The starting design is a 72-residue minibinder that sets two helices against a mostly helical surface of its target, a hemerythrin-like metal-binding protein from Sulfurimonas gotlandica (possibly a single domain of it).

Target sequence: MDDTHSEFLELLAKIKVCEDADFLPLFKKIIEHTRGHFSLEEGIMEKYNFNEAQVHIDEHKRLLGEMEYFYTNALKLPVFGESYIKYYAYDKFKDHIVTLDTQLATYLKDNNISI

Starting binder: MKNFTKEEKKTIAKIIMDLKILKGVYKYLYEIADKVEKGQATEKEIDEVDEIYDFIDKTQDKIIKLLNKLLQ

Backbone model:
Amino acid sequence: MDDTHSEFLELLAKIKVCEDADFLPLFKKIIEHTRGHFSLEEGIMEKYNFNEAQVHIDEHKRLLGEMEYFYTNALKLPVFGESYIKYYAYDKFKDHIVTLDTQLATYLKDNNISI
Amino acid sequence: MKNFTKEEKKTIAKIIMDLKILKGVYKYLYEIADKVEKGQATEKEIDEVDEIYDFIDKTQDKIIKLLNKLLQ
């Protein structure tokens, strides 16, 4: 969990300062990493019957849909994806990670589950 | 002050997202305008202006639609 979060935040930090030629490949890599990360989280939430799982699954779908939308617009002009990353996505995903980790960790502890 | 419903909060969050993204896009457009005034804008940057305006217009339409949804 923590290693995949660290890698994701590193990718977001990298894309914010990358050269123009690297932006679209990095954005696509971030979307694929996010999809894999959310799939892993959803598997853990389902395995342990996390009581807030559906709320987080719905949030995951919304966040991925937004990323895909702005990636499509970034294909037209990178600035549309760059603005999304810089002014919205970094803070949004950081907050989502903190919220989910806290809620899930508390749930697992309250139910005596070690992972 | 009334508490927003879960669906209203989702709608407001989409509006805030679009406004934040417009800030970044307007900042880029302003930088092109400054370069034009200084004779430093590239042909690529000048050619981008129409696409930028189209994106801004479509995004403002989305915000208006979301605001109208909140008004019922």

From the binder's helix 1, M17, I21, V25 and Y28 reach a stretch of the target that includes F70, V79, F80, Y84 and Y88. From helix 2, E48, E51, I52 and F55 gather around the target's L77 and F80, while the binder's K58 lies near the like-charged target residue K76.

All structures and outcomes here come from computation, and no affinity has been measured. Each step mutates the binder and is compared with the current lead, initially the starting design.

Q: F55 in helix 2 packs against the target's F70, N73 and F80. What does F55H do?

A: It is predicted to be very harmful, leaving no reliable binding arrangement. Histidine is smaller and more polar than phenylalanine, and probably a poor partner for the target's two hydrophobic rings.

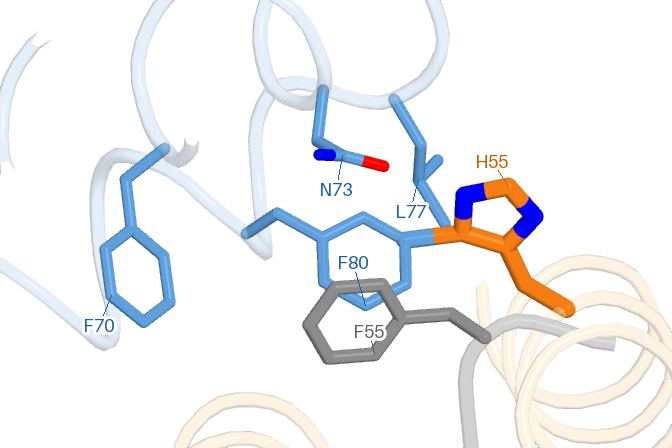
F55H with target residues F70, N73, L77 and F80, showing the old side chain in gray, the new one in orange and the target's residues in blue. Throughout, dashed lines are the polar contacts of just the one model drawn; the text counts only contacts that most of the models share.

Q: E51 in helix 2 lies against the target's K76, L77 and F80. How does E51M fare?

A: The mutation is computed to be neutral, so the lead is unchanged. Methionine only grazes the same residues, which suggests that trading the charge for a flexible hydrophobic chain adds little.

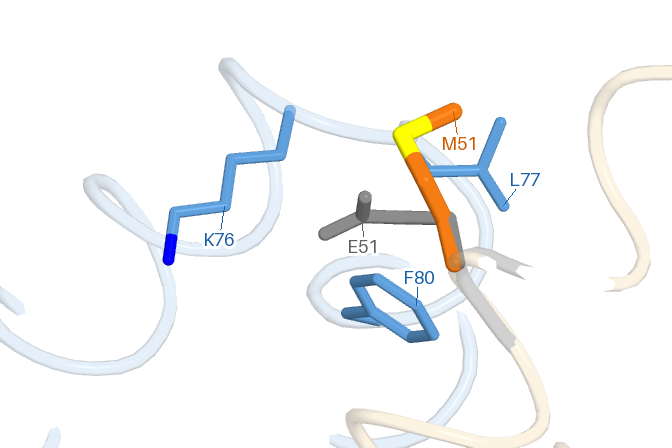
E51M beside target residues K76, L77 and F80.

Q: I21 in helix 1 contacts the target's F70, S83 and Y84, and its backbone hydrogen-bonds to S83. What follows from I21L?

A: This step is computed to be strongly unfavorable, and the binder can no longer be placed with confidence. Leucine has the same volume but branches farther from the backbone, so this site seems sensitive to shape.

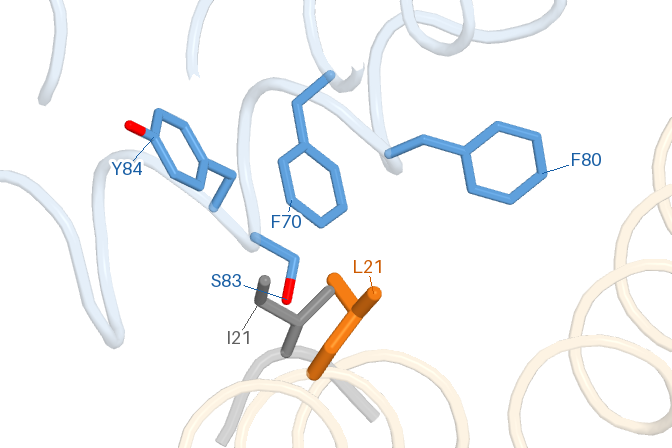
I21L laid onto the earlier design's pose, with target residues F70, F80, S83 and Y84.

Q: M17 touches the target's E66, F70 and Y88, V25 touches F80, and E51 touches K76, L77 and F80. What about M17F+V25G+E51L?

A: The combination is predicted to be severely harmful, with no dependable pose. A ring at 17 could crowd the site, and glycine at 25 removes a side chain and may loosen the helix, but no single mutation can be blamed.

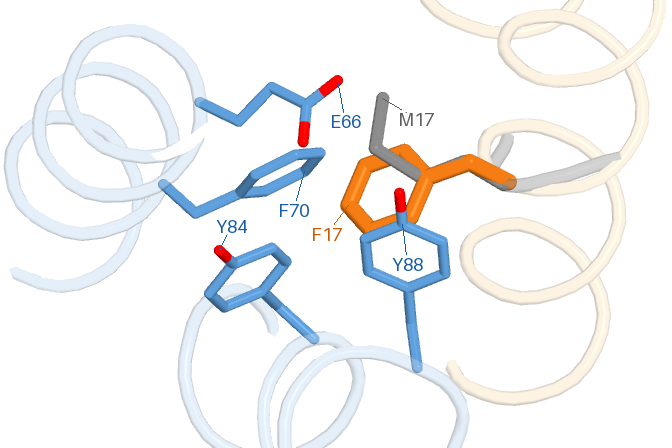
M17F laid onto the earlier design's pose, with target residues E66, F70, Y84 and Y88.

Q: E51 still sits against the target's K76, L77 and F80. What happens with E51I?

A: E51I is predicted to be helpful and becomes the current lead. Isoleucine packs on L77 and F80 and no longer reaches K76. Since methionine made no difference, the gain probably reflects a compact, branched fit as well as hydrophobicity.

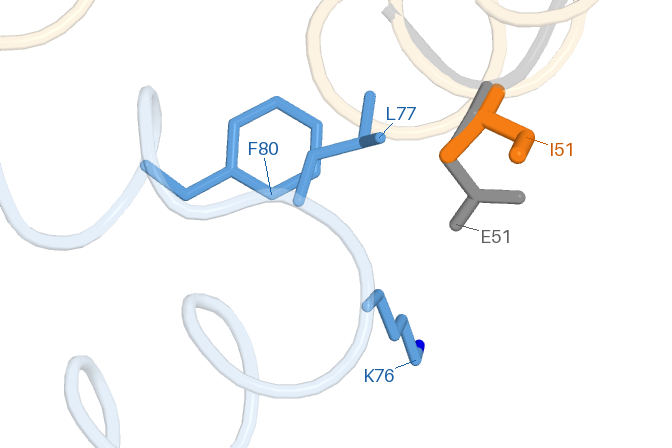
E51I beside target residues K76, L77 and F80.

Q: Next door, the binder's I52 also rests on the target's L77 and F80. How does I52T compare?

A: It is computed to be unfavorable. Threonine makes only glancing contact with either residue. It keeps the branching, but its shorter, polar side chain likely covers this hydrophobic patch less well.

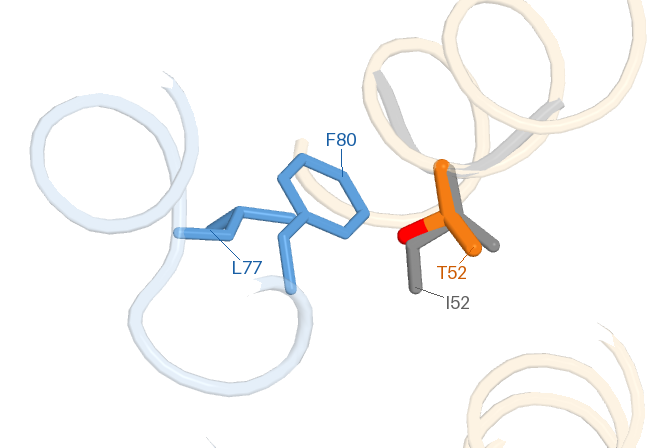
I52T beside target residues L77 and F80.

Q: E48 in helix 2 leans on L77, a loop residue of the target. What is the effect of E48V?

A: The prediction is that it is very harmful, and the pose becomes uncertain. The contacts do not explain why, though valine's shorter reach or weaker preference for helices may contribute.

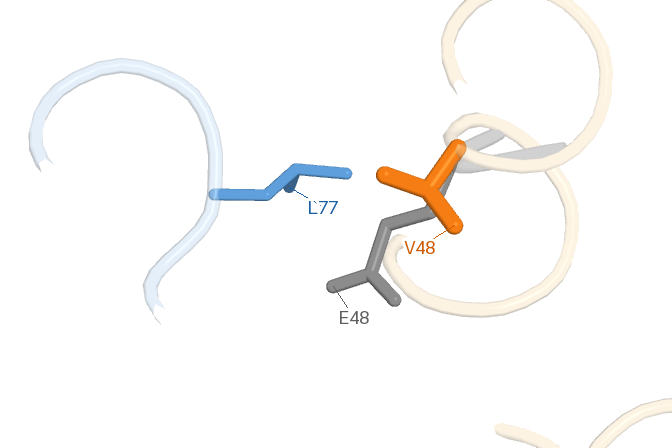
E48V laid onto the earlier design's pose, with target residue L77.

Q: I21 meets the target's F70, S83 and Y84, V25 meets F80, and F55 meets F70, N73 and F80. What comes of I21S+V25T+F55M?

A: Together they are computed to be highly unfavorable, and no convincing complex forms. Two hydrophobic residues turn polar and a ring is lost, plausibly weakening the packing around F70 and F80. Their separate shares are unknown.

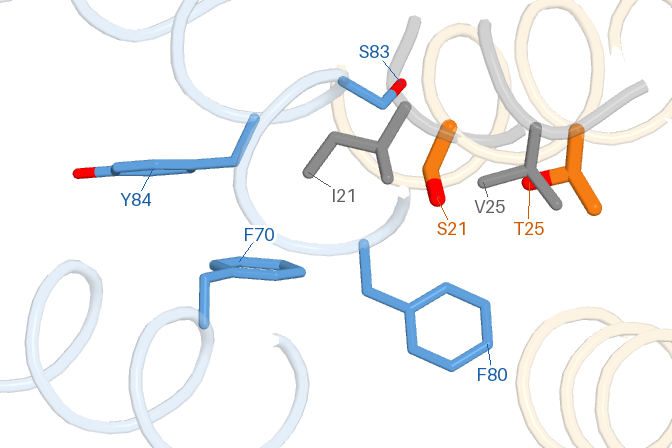
I21S and V25T laid onto the earlier design's pose, with target residues F70, F80, S83 and Y84.

Q: K10, A13 and K23 in helix 1 have no lasting contact with the target. What does K10N+A13E+K23I do?

A: This set is computed to be favorable, and all three mutations join the current lead. E13 hydrogen-bonds to the target's Y88 and forms a salt bridge with K92, I23 packs on Y87, and N10 stays out of steady contact. The binder's K27 also gains a hydrogen bond to Y87 and no longer sits near the target's positive K86. The wider interface probably helps, although no mutation can take the credit alone.

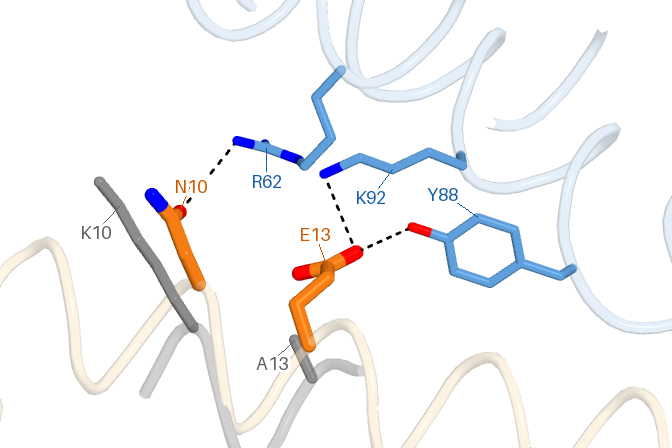
A13E and K10N with target residues R62, Y88 and K92.

Q: E13 now has a hydrogen bond to the target's Y88 and a salt bridge with K92. How does E13Y fare?

A: Tyrosine here is predicted to be harmful. It packs against both residues but loses those polar bonds, which suggests that an acid suits the site better. Elsewhere, the binder's G24 gains a backbone hydrogen bond to the target's S83, while its K27 is again close to the target's K86.

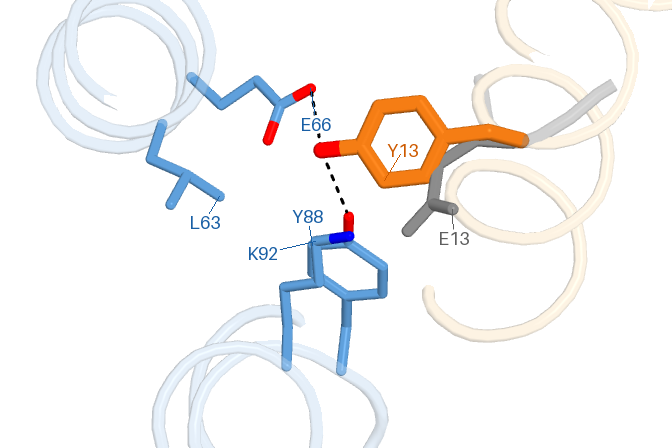
E13Y with target residues L63, E66, Y88 and K92.

Q: M17 in helix 1 lies against the target's E66, F70 and Y88. What does M17K bring?

A: The step is computed to be unfavorable. Lysine forms a salt bridge with E66 and still touches Y88, but loses F70. The binder's I21 also stops packing on the target's S83, and its K58 no longer lies near the target's K76. The better charge pairing apparently cannot repay the lost hydrophobic contact.

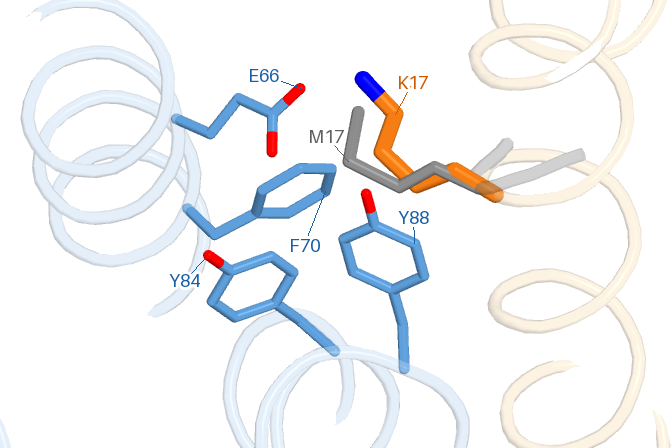
M17K with target residues E66, F70, Y84 and Y88.

Q: K27 in helix 1 hydrogen-bonds to the target's Y87. What happens with K27S?

A: It is predicted to be harmful. Serine keeps no steady contact with the target. It can form hydrogen bonds, but is probably too short to reach Y87.

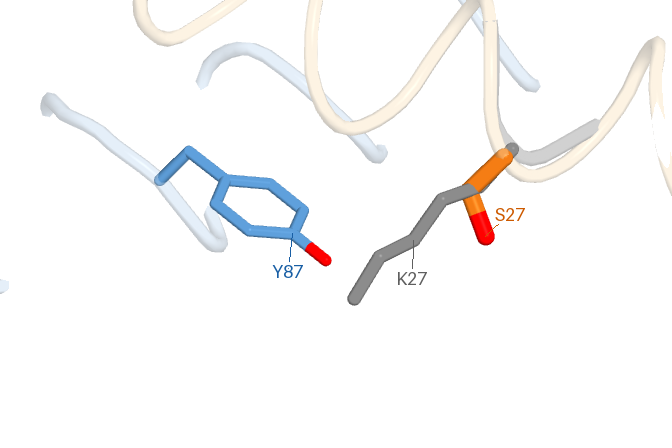
K27S beside target residue Y87.

Q: In the current lead, K6 in helix 1 forms a salt bridge with the target's D58. How does K6Q compare?

A: K6Q is predicted to be harmless, though it brings no gain and is not kept. Glutamine makes no persistent contact, so the bridge seems to be worth little, as is common for charge pairs at an interface's edge.

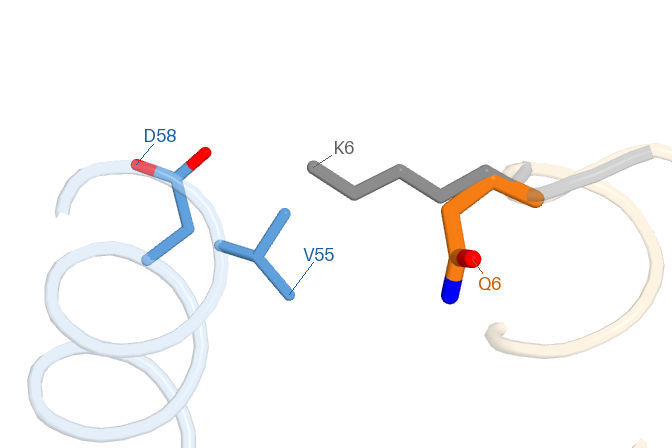
K6Q with target residues V55 and D58.

Q: I52 in the current lead packs against the target's L77. What follows from I52R?

A: Arginine is computed to be strongly unfavorable, leaving the binder without a trustworthy pose. Taken with the threonine result, this suggests that polar or charged groups are ill suited to this part of the L77 patch.

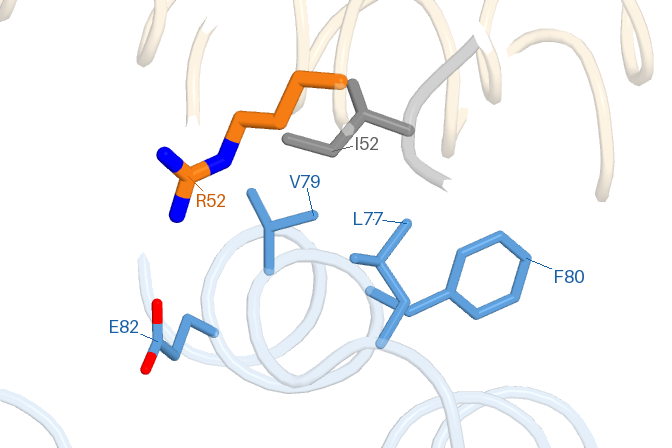
I52R with target residues L77, V79, F80 and E82.

Q: E13 bonds to the target's Y88 and K92, K20 rests on Y87, and I52 rests on L77. What about E13G+K20F+I52L?

A: A very harmful effect is predicted, with no reliable placement. Glycine gives up the polar bonds at 13, while the other mutations reshape packing on both helices. Any of them could be responsible.

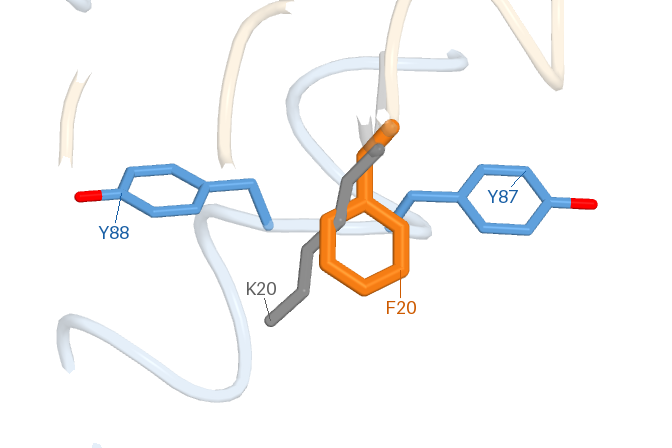
K20F laid onto the earlier design's pose, with target residues Y87 and Y88.

Q: K20 in helix 1 packs against the target's Y87. What does K20H do by itself?

A: It is computed to be highly unfavorable. Histidine touches both Y87 and Y88, and the binder's K58 is no longer near the target's K76, so the contacts do not account for the loss. Lysine's flexible, positively charged chain may simply suit the tyrosine ring better.

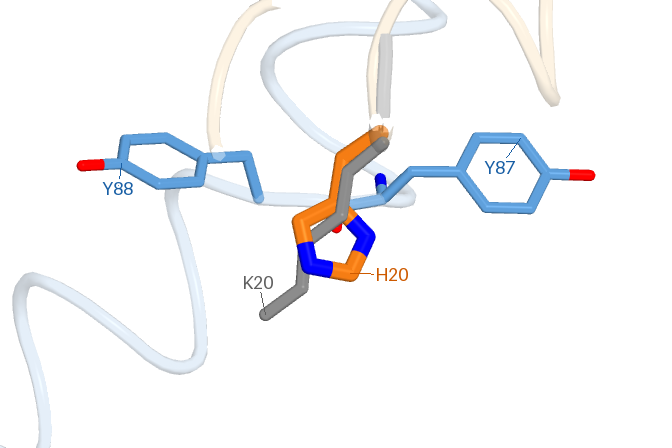
K20H beside target residues Y87 and Y88.

Q: I21 contacts the target's F70, S83 and Y84, with a backbone hydrogen bond to S83. How does I21V fare?

A: Valine is predicted to be helpful, giving a new current lead. It keeps F70, Y84 and the hydrogen bond, but no longer packs on S83. The binder's K20 now also reaches the target's Y88, and its G24 gains a backbone hydrogen bond to S83. Unlike leucine, valine retains branching next to the backbone, and its smaller size may let helix 1 settle closer.

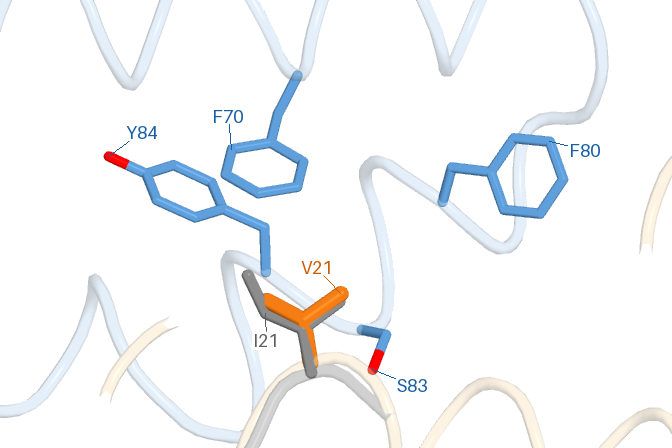
I21V with target residues F70, F80, S83 and Y84.

Q: K6 pairs with the target's D58, M17 touches E66, F70, Y84 and Y88, and E48 touches L77. What comes of K6M+M17H+E48Y?

A: The trio is predicted to be severely harmful, and no clear binding mode remains. Earlier single mutations make positions 17 and 48 likelier causes than 6, but these substitutions are not tested separately.

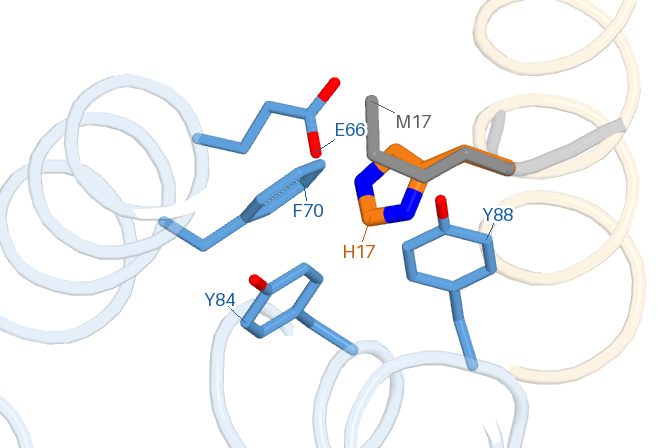
M17H laid onto the earlier design's pose, with target residues E66, F70, Y84 and Y88.

The best design overall carries K10N+A13E+I21V+K23I+E51I. It is predicted to be far better than the starting design, with a confidently modelled interface.

Final binder: MKNFTKEEKNTIEKIIMDLKVLIGVYKYLYEIADKVEKGQATEKEIDEVDIIYDFIDKTQDKIIKLLNKLLQ

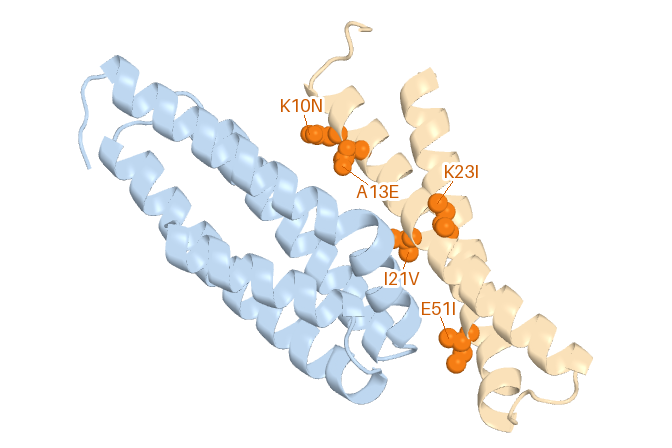
The whole final complex, with the target in pale blue, the binder in pale orange and side chains that differ from the start as orange spheres.

For this target, the predictions favor a closely fitted hydrophobic center over its F70, L77, F80 and Y84. On the binder, that means methionine at 17, a small branched valine at 21, isoleucine at 51 and 52, and phenylalanine at 55. The binder's V25 and Y28 add contacts with the target's F80 and V79, and its G24 hydrogen-bonds to S83, though none of these is tested alone.

Around that center, the predictions favor an acid at binder position 13 for the target's Y88 and K92, and long lysines at 20 and 27 for Y87. The binder's I23 also covers Y87, but its own contribution is not isolated. Glutamate at 48 is best retained, while the salt bridge from position 6 appears dispensable.

The changes to avoid are polar or charged side chains at binder positions 17, 52 and 55, leucine at 21, valine at 48, histidine at 20, and replacements at 13 or 27 that give up their polar bonds. In these models, an added contact is no sure gain if it costs the fit of the residue it replaces.